# Replacements along a minibinder against MraZ

A phenylalanine sits midway along the strand that formed the centre of this site on MraZ, a transcriptional regulator from Rhodobacterales. Every structure here was computed, and every verdict on binding came from a prediction rather than a measurement.

Target sequence: MSIPAKFRSVLEQNDPDWEKGESVVMVAVFGDHLSDHVECYTVAAMTEIEDMIEDMPQGDAETEALIDCFLTQSMEFSIDDTGRIVLPARLRAKIGIEPGEAISFVGRGKTFEIWNPDTFSAARAAKRESWQEERGLDLKTFNPQAIFDKYRKPRTTASAEEEN

Starting binder, 63 residues: SNKYDEIAIIVTPFTYKGKEYTFHHYIMYQEKYDRYDYEWEVYDENGEKIEDEDEAYEIASAL

A model of the two together, with the target as the first chain:
Amino acid sequence: MSIPAKFRSVLEQNDPDWEKGESVVMVAVFGDHLSDHVECYTVAAMTEIEDMIEDMPQGDAETEALIDCFLTQSMEFSIDDTGRIVLPARLRAKIGIEPGEAISFVGRGKTFEIWNPDTFSAARAAKRESWQEERGLDLKTFNPQAIFDKYRKPRTTASAEEEN
Amino acid sequence: SNKYDEIAIIVTPFTYKGKEYTFHHYIMYQEKYDRYDYEWEVYDENGEKIEDEDEAYEIASAL
């Protein structure tokens, strides 16, 4: 699978040992707190998690749960300038993707997530329904197909330079 | 520059004339304006972006 250049850049900018021309490290977290996706952390972000856990009471249930979710159930990947990695079968099964299928990469600030596109669309739809019910919005006037139709229209950038 | 609250990229592998490519579909959201911006790019088997727009359109036609 190919990691988008945007997210490779986030990994590079947040890895203190990375230098231009080298592969960059990504830490994939696949703990039981995640049902159907993987969370990808930079070296800096994972170091912060490790430091926080180190300061927690050792032997406590919460501490052991965080170790299990973030440290035990994690994996490092080395990503070269091709951006290609091979996900192990365990991670493909967790996400629900097969080789050659489309993959959604979703940015979360200095982390990103890896999803099956259909699962992500369903999760987003469910979240919008909950948010709209709380605010009294009518989902029937929301037209997802019009949004999907925009995928067929190529644009070089969304920057202000394109609009001038 | 634009600040986006959420960026999703759908990456789809495909083949054109016996060569492997990936189609990258950008979905970029600004919460403040409830606005989506969309982009797409084509990358070759070496992870290099196809910079020529006409060439990228031709290759993407196989998708």
């Amino acid at each position: 699978m190919s990691i988008p250049a945007k997210f490779r850049s986030v990994l590079e900018q947040n890895d203190p040992d990375w230098e231009k021309g080298e592969s960059v490290v990504m830490v994939a977290v696949f703990g039981d707190h995640l049902s159907d996706h993987v969370e990808c952390y930079t070296v800096a972000a994972m170091t912060e998690i490790e430091d926080m856990i180190e300061d927690m009471p050792q032997g406590d249930a919460e501490t052991e749960a965080l170790i299990d979710c973030f440290l035990t159930q994690s994996m490092e990947f080395s990503i070269d300038d091709t951006g290609r990695i091979v996900l192990p079968a365990r991670l493909r099964a967790k996400i629900g993707i097969e080789p050659g299928e489309a993959i959604s990469f979703v940015g979360r600030g200095k982390t990103f997530e890896i999803w099956n596109p259909d699962t992500f669309s369903a999760a987003r739809a469910a979240k919008r329904e909950s948010w709209q019910e709380e605010r009294g919005l009518d989902l029937k006037t929301f037209n997802p197909q019009a949004i999907f139709d925009k995928y067929r229209k190529p644009r070089t950038t969304a920057s202000a330079e394109e609009e001038n | 520059s634009n600040k986006y609250d959420e960026i999703a990229i759908i990456v789809t592998p495909f083949t054109y004339k016996g060569k492997e490519y990936t189609f990258h579909h950008y979905i970029m959201y600004q919460e403040k304006y409830d606005r989506y911006d969309y982009e797409w790019e084509v990358y070759d088997e070496n992870g290099e972006k196809i910079e020529d727009e006409d060439e990228a359109y031709e290759i993407a036609s196989a998708l």

The binder's first strand paired with the target's, with I7, I9 and V11 forming backbone hydrogen bonds to target G107, F105 and I103, respectively. Each step altered the incumbent, the best design at that point.

## Step 1

Against the target, I to E at position 10, H to V at 25 and E to V at 39 made for a far worse predicted binder. No reliable pose emerged. Binder I10 had lain loosely near target S104 and P117, H25 against Y151, and E39 against R155 and A158. A charge at position 10 may have been poorly accommodated, but no replacement was isolated.

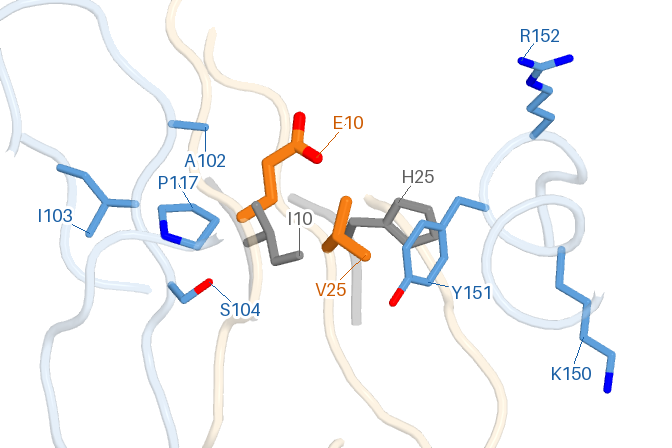
I to E at 10 and H to V at 25, laid onto the earlier pose near target S104, P117 and Y151, with old side chains gray, new ones orange and target residues blue. In every panel, a dashed line is a polar contact in that particular model; the description keeps to bonds found in a majority of the models.

## Step 2

The variant with P to R at position 13, E to Q at 39 and Y to Q at 43 was expected to bind far more weakly than the incumbent. It could not be placed with confidence, which left the cause open. Originally, binder P13 had rested on target G100, E39 had met R155 and A158, and Y43 had grazed A5.

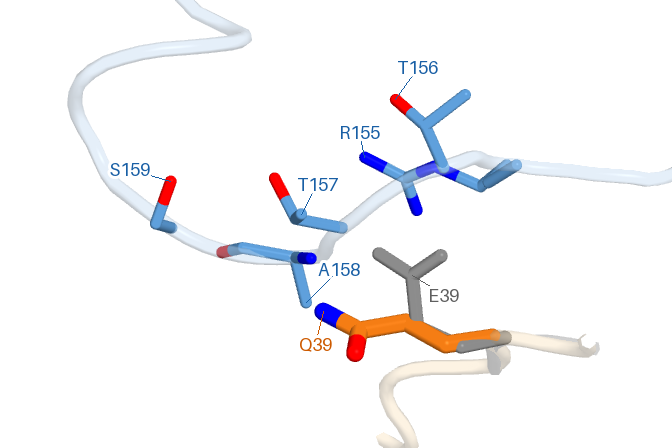
E to Q at 39, laid onto the earlier pose near target R155 and A158.

## Step 3

With I to V at position 7, A to R at 8 and Y to E at 36, predicted engagement faded. Binder V7 kept the isoleucine's contacts. R8 reached much further than alanine, hydrogen bonding to target S104, S121 and the P117 backbone. However, E36 lost the tyrosine's hydrogen bond to target R128, and the pose shifted. That loss, or an added positive charge near the target's arginines, may have outweighed the gains.

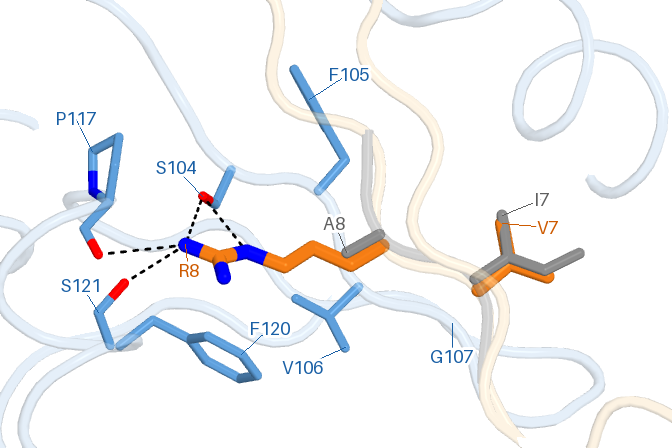
I to V at 7 and A to R at 8, with target S104, G107, P117 and S121.

## Step 4

Prediction: I to S at position 10 and H to M at 25 in the binder greatly weakened binding. No credible pose was found. Binder I10, near target P117, and H25, against Y151, had also changed together in step 1, so their effects could not be separated.

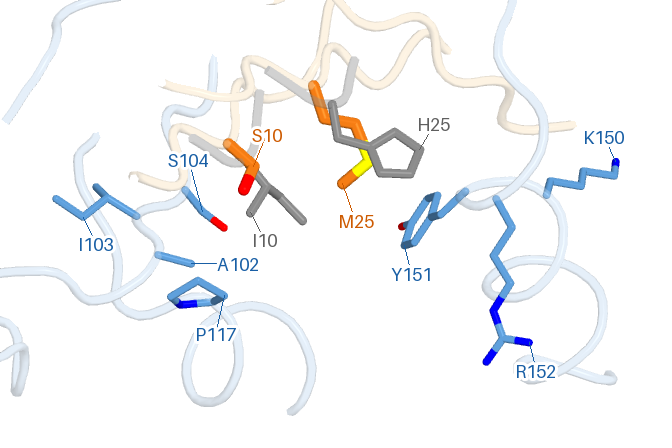
I to S at 10 and H to M at 25, laid onto the earlier pose near target P117 and Y151.

## Step 5

With H to Q at position 24, R to K at 35 and W to D at 40, predicted binding improved. Binder Q24 only brushed target P4, as histidine had, and position 35 made no lasting contact before or after. D40 gave up the tryptophan's contact with target P154. The pose shifted and binder E6 settled against target R108, though the contacts did not reveal which replacement helped. All three were carried forward.

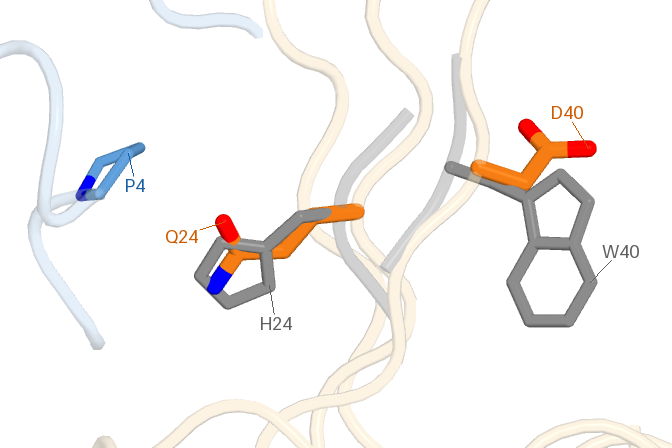
W to D at 40 and H to Q at 24, with target P4 and the old binder laid onto the new pose.

## Step 6

The sequence containing A to T at position 8 bound the target more tightly in the model. Alanine had scarcely reached target F105 and V106, whereas threonine rested against V106. Its branched side chain, well suited to strands, probably filled space that alanine had left open. This variant became the incumbent.

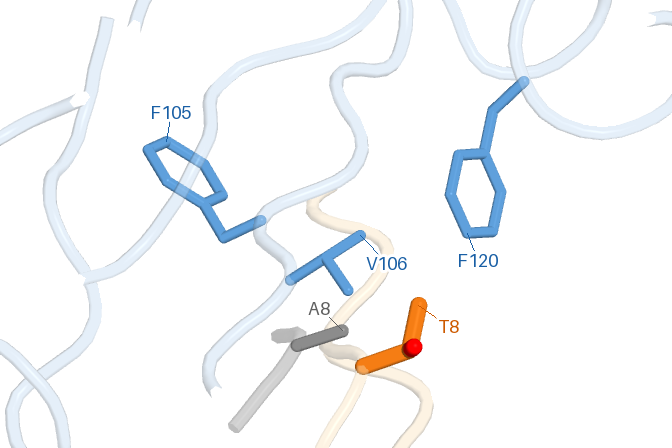
A to T at 8, with target F105, V106 and F120.

## Step 7

Against the target, P to Q at position 13 made for a worse predicted binder. Proline had nestled against the target loop at G100 and E101. Glutamine only skimmed S2, R84 and G100, and binder T12 lost its contact with target A102. The rigid ring may have held this end of the strand in place.

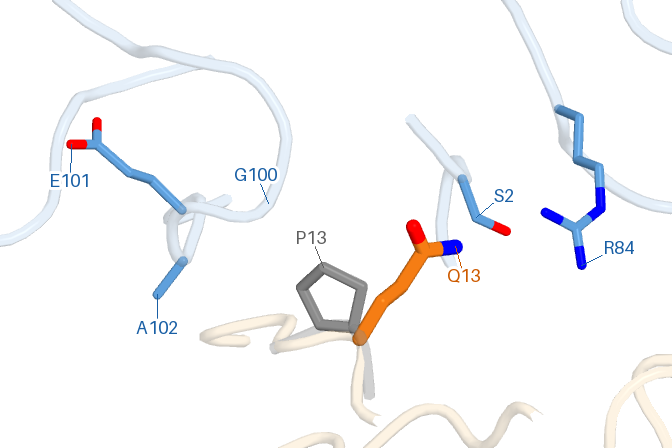
P to Q at 13, with target S2, R84, G100 and E101.

## Step 8

The variant with E to R at position 6 was expected to bind far more weakly than the incumbent. Binder E6 had formed salt bridges with target R108 and R124. Arginine still lay against V106 and R108, but lost the bridges and put a positive charge beside R108. Contact without complementary charge was apparently insufficient.

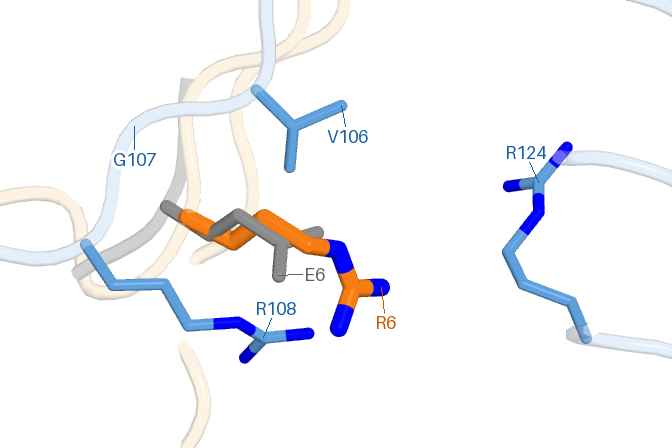
E to R at 6, with target V106, R108 and R124.

## Step 9

With P to E at position 13, modelled engagement declined. Glutamate traded the proline's fit against target G100 and E101 for glancing contact with M1, S2 and G100. The pose moved, and binder T12 again left target A102. Neutral and charged side chains had now fared alike, suggesting that the ring itself mattered.

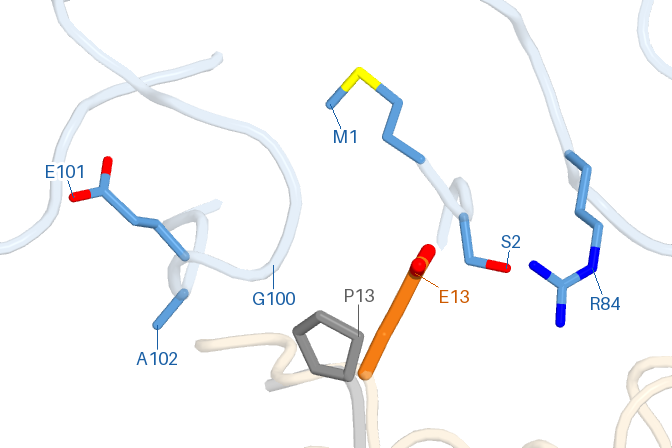
P to E at 13, with target M1, S2, G100 and E101.

## Step 10

Prediction: I to V at position 7, Q to I at 24 and G to D at 47 in the binder weakened binding. Binder V7 kept the backbone bond to target G107 and the contact with F7, and added K6. I24 lost a faint contact with target P4, while loop residue D47 gained a salt bridge to target R84. These contacts did not explain the decline.

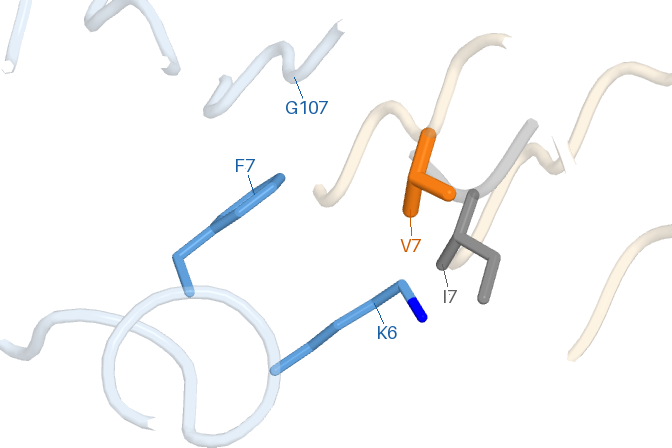
I to V at 7, with target K6, F7 and G107.

## Step 11

With E to A at position 6, predicted binding weakened sharply. Alanine kept none of the glutamate's contacts with target V106, R108 and R124, and binder T8 also came off V106. Since alanine brought no repulsion, the result suggested that glutamate's own interactions were valuable.

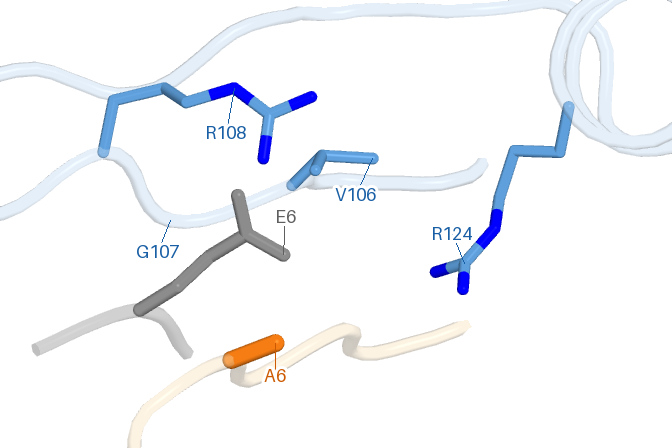
E to A at 6, with target V106, R108 and R124.

## Step 12

The sequence containing E to D at position 6 and E to S at 20 bound far more loosely in the model. Binder D6 kept the charge but lost its salt bridges, merely grazing target G107. S20 lost the bridge to target R84, and binder T8 and I9 slipped off target V106 and K6. Aspartate, a carbon shorter, probably lacked the reach, although position 20 may have shared the cost.

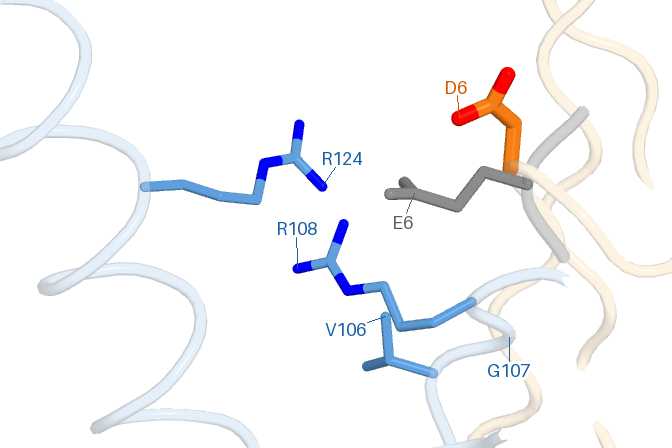
E to D at 6, with target G107, R108 and R124.

## Step 13

Against the target, G to I at position 47 made for an essentially unchanged predicted binder. Glycine had hovered near target R8, D81 and T82, while isoleucine leaned on T82 and R84. Added nonpolar contact seemed to offer little at this polar loop, and the incumbent stayed.

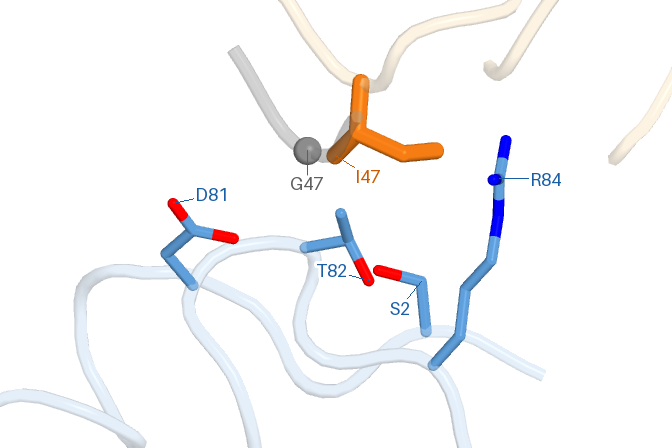
G to I at 47, with target D81, T82 and R84.

## Step 14

The variant with T to E at position 8 and G to N at 47 was expected to bind more strongly than the incumbent. Binder E8 kept threonine's contact with target V106, extended to F120, hydrogen bonded to S104 and formed a salt bridge with R124. N47 added hydrogen bonds to the backbone of target I3 and T82. As the pose shifted, binder I7 met target K6, I10 met P117, and D34 paired with R128. Both new side chains found polar partners, so neither earned sole credit, and both were carried forward.

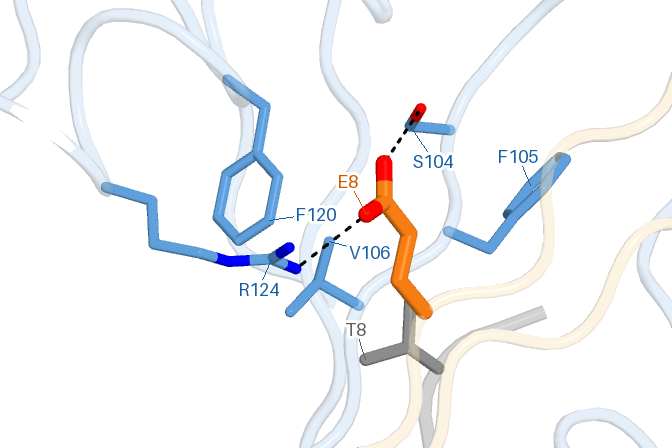
T to E at 8, with target S104, V106, F120 and R124.

## Step 15

With I to W at position 9 and V to I at 11, predicted engagement fell steeply. Both kept their backbone bonds and neighbours: target P4, K6 and F7 for position 9, and P4 and F105 for position 11. However, binder E6 no longer lay against target R108, nor I7 against K6. The extra bulk may have strained the strand's fit.

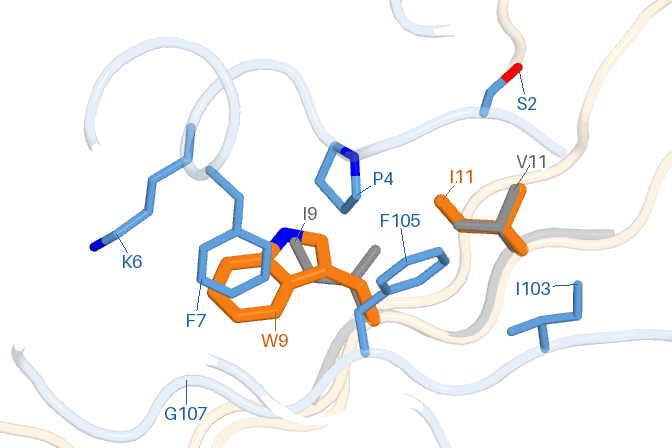
I to W at 9 and V to I at 11, with target P4, K6, F7 and F105.

## Step 16

Prediction: I to W at position 7, T to W at 12 and E to Y at 45 in the binder weakened binding. The tryptophans found no new partners, with W7 still at target K6 and G107 and W12 at A102. Y45 kept a backbone hydrogen bond to target R84 and also leaned against it. Binder V11 lost contact with target P4, and D34 lost its bridge to R128, perhaps because the large rings disturbed the fit.

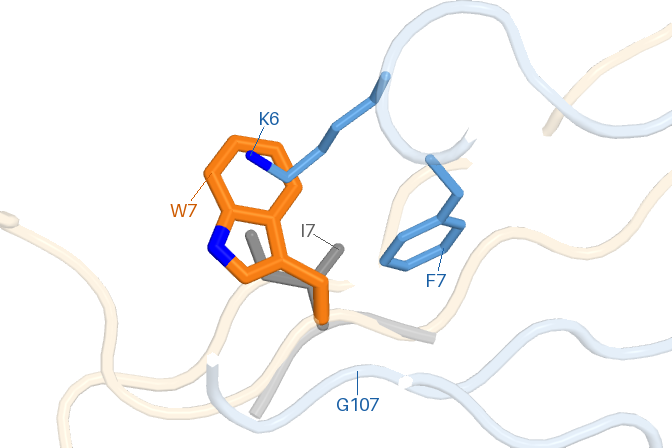
I to W at 7, with target K6, F7 and G107.

## Step 17

With I to T at position 10 and Q to Y at 24, predicted binding dropped sharply. Binder T10 stayed against target P117 and gained a hydrogen bond to S104, while Y24 moved into firm contact with P4. The pose shifted, and although binder I7 gained target F7, E8 lost S104 and V11 lost P4. The newcomers may have displaced better interactions with those same partners.

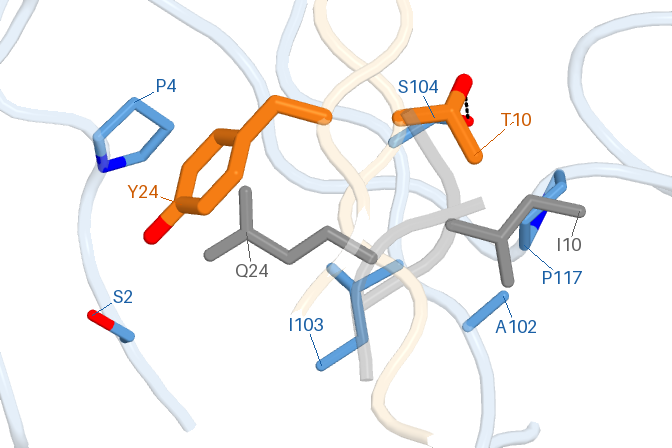
I to T at 10 and Q to Y at 24, with target P4, S104 and P117.

## What the predictions favor

The best design came from step 14, with a confidently modelled interface and far better predicted binding than the start. It carried A to E at position 8, H to Q at 24, R to K at 35, W to D at 40 and G to N at 47.

Final binder: SNKYDEIEIIVTPFTYKGKEYTFQHYIMYQEKYDKYDYEDEVYDENNEKIEDEDEAYEIASAL

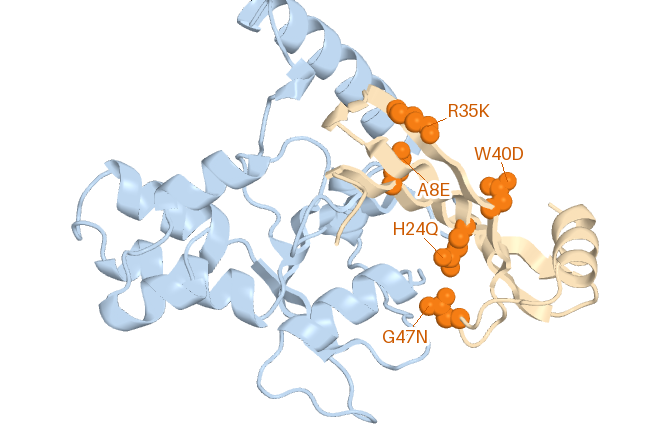
The final complex, with the target pale blue, the binder pale orange and side chains that differ from the start as orange spheres.

The predictions favored a binder strand paired with target I103 to G107. On one face, binder I7, I9 and V11 offered moderately sized nonpolar side chains to target P4, K6, F7 and F105. On the other, E6 and E8 supplied long acidic side chains that crossed target V106 to reach the arginines, E6 pairing with R108 and R124, and E8 with R124. The clearest preferences were glutamate at 6, proline at 13 against the G100 loop, and more than alanine at 8. Around the strand, binder E20 and D34 paired with target R84 and R128, and N47 bonded to the target backbone.

The models argued against removing or reversing the charge at 6, and against glutamine or glutamate at 13. On evidence from combined replacements only, they also discouraged aspartate at 6, polar residues in place of I10, and tryptophans along the paired strand.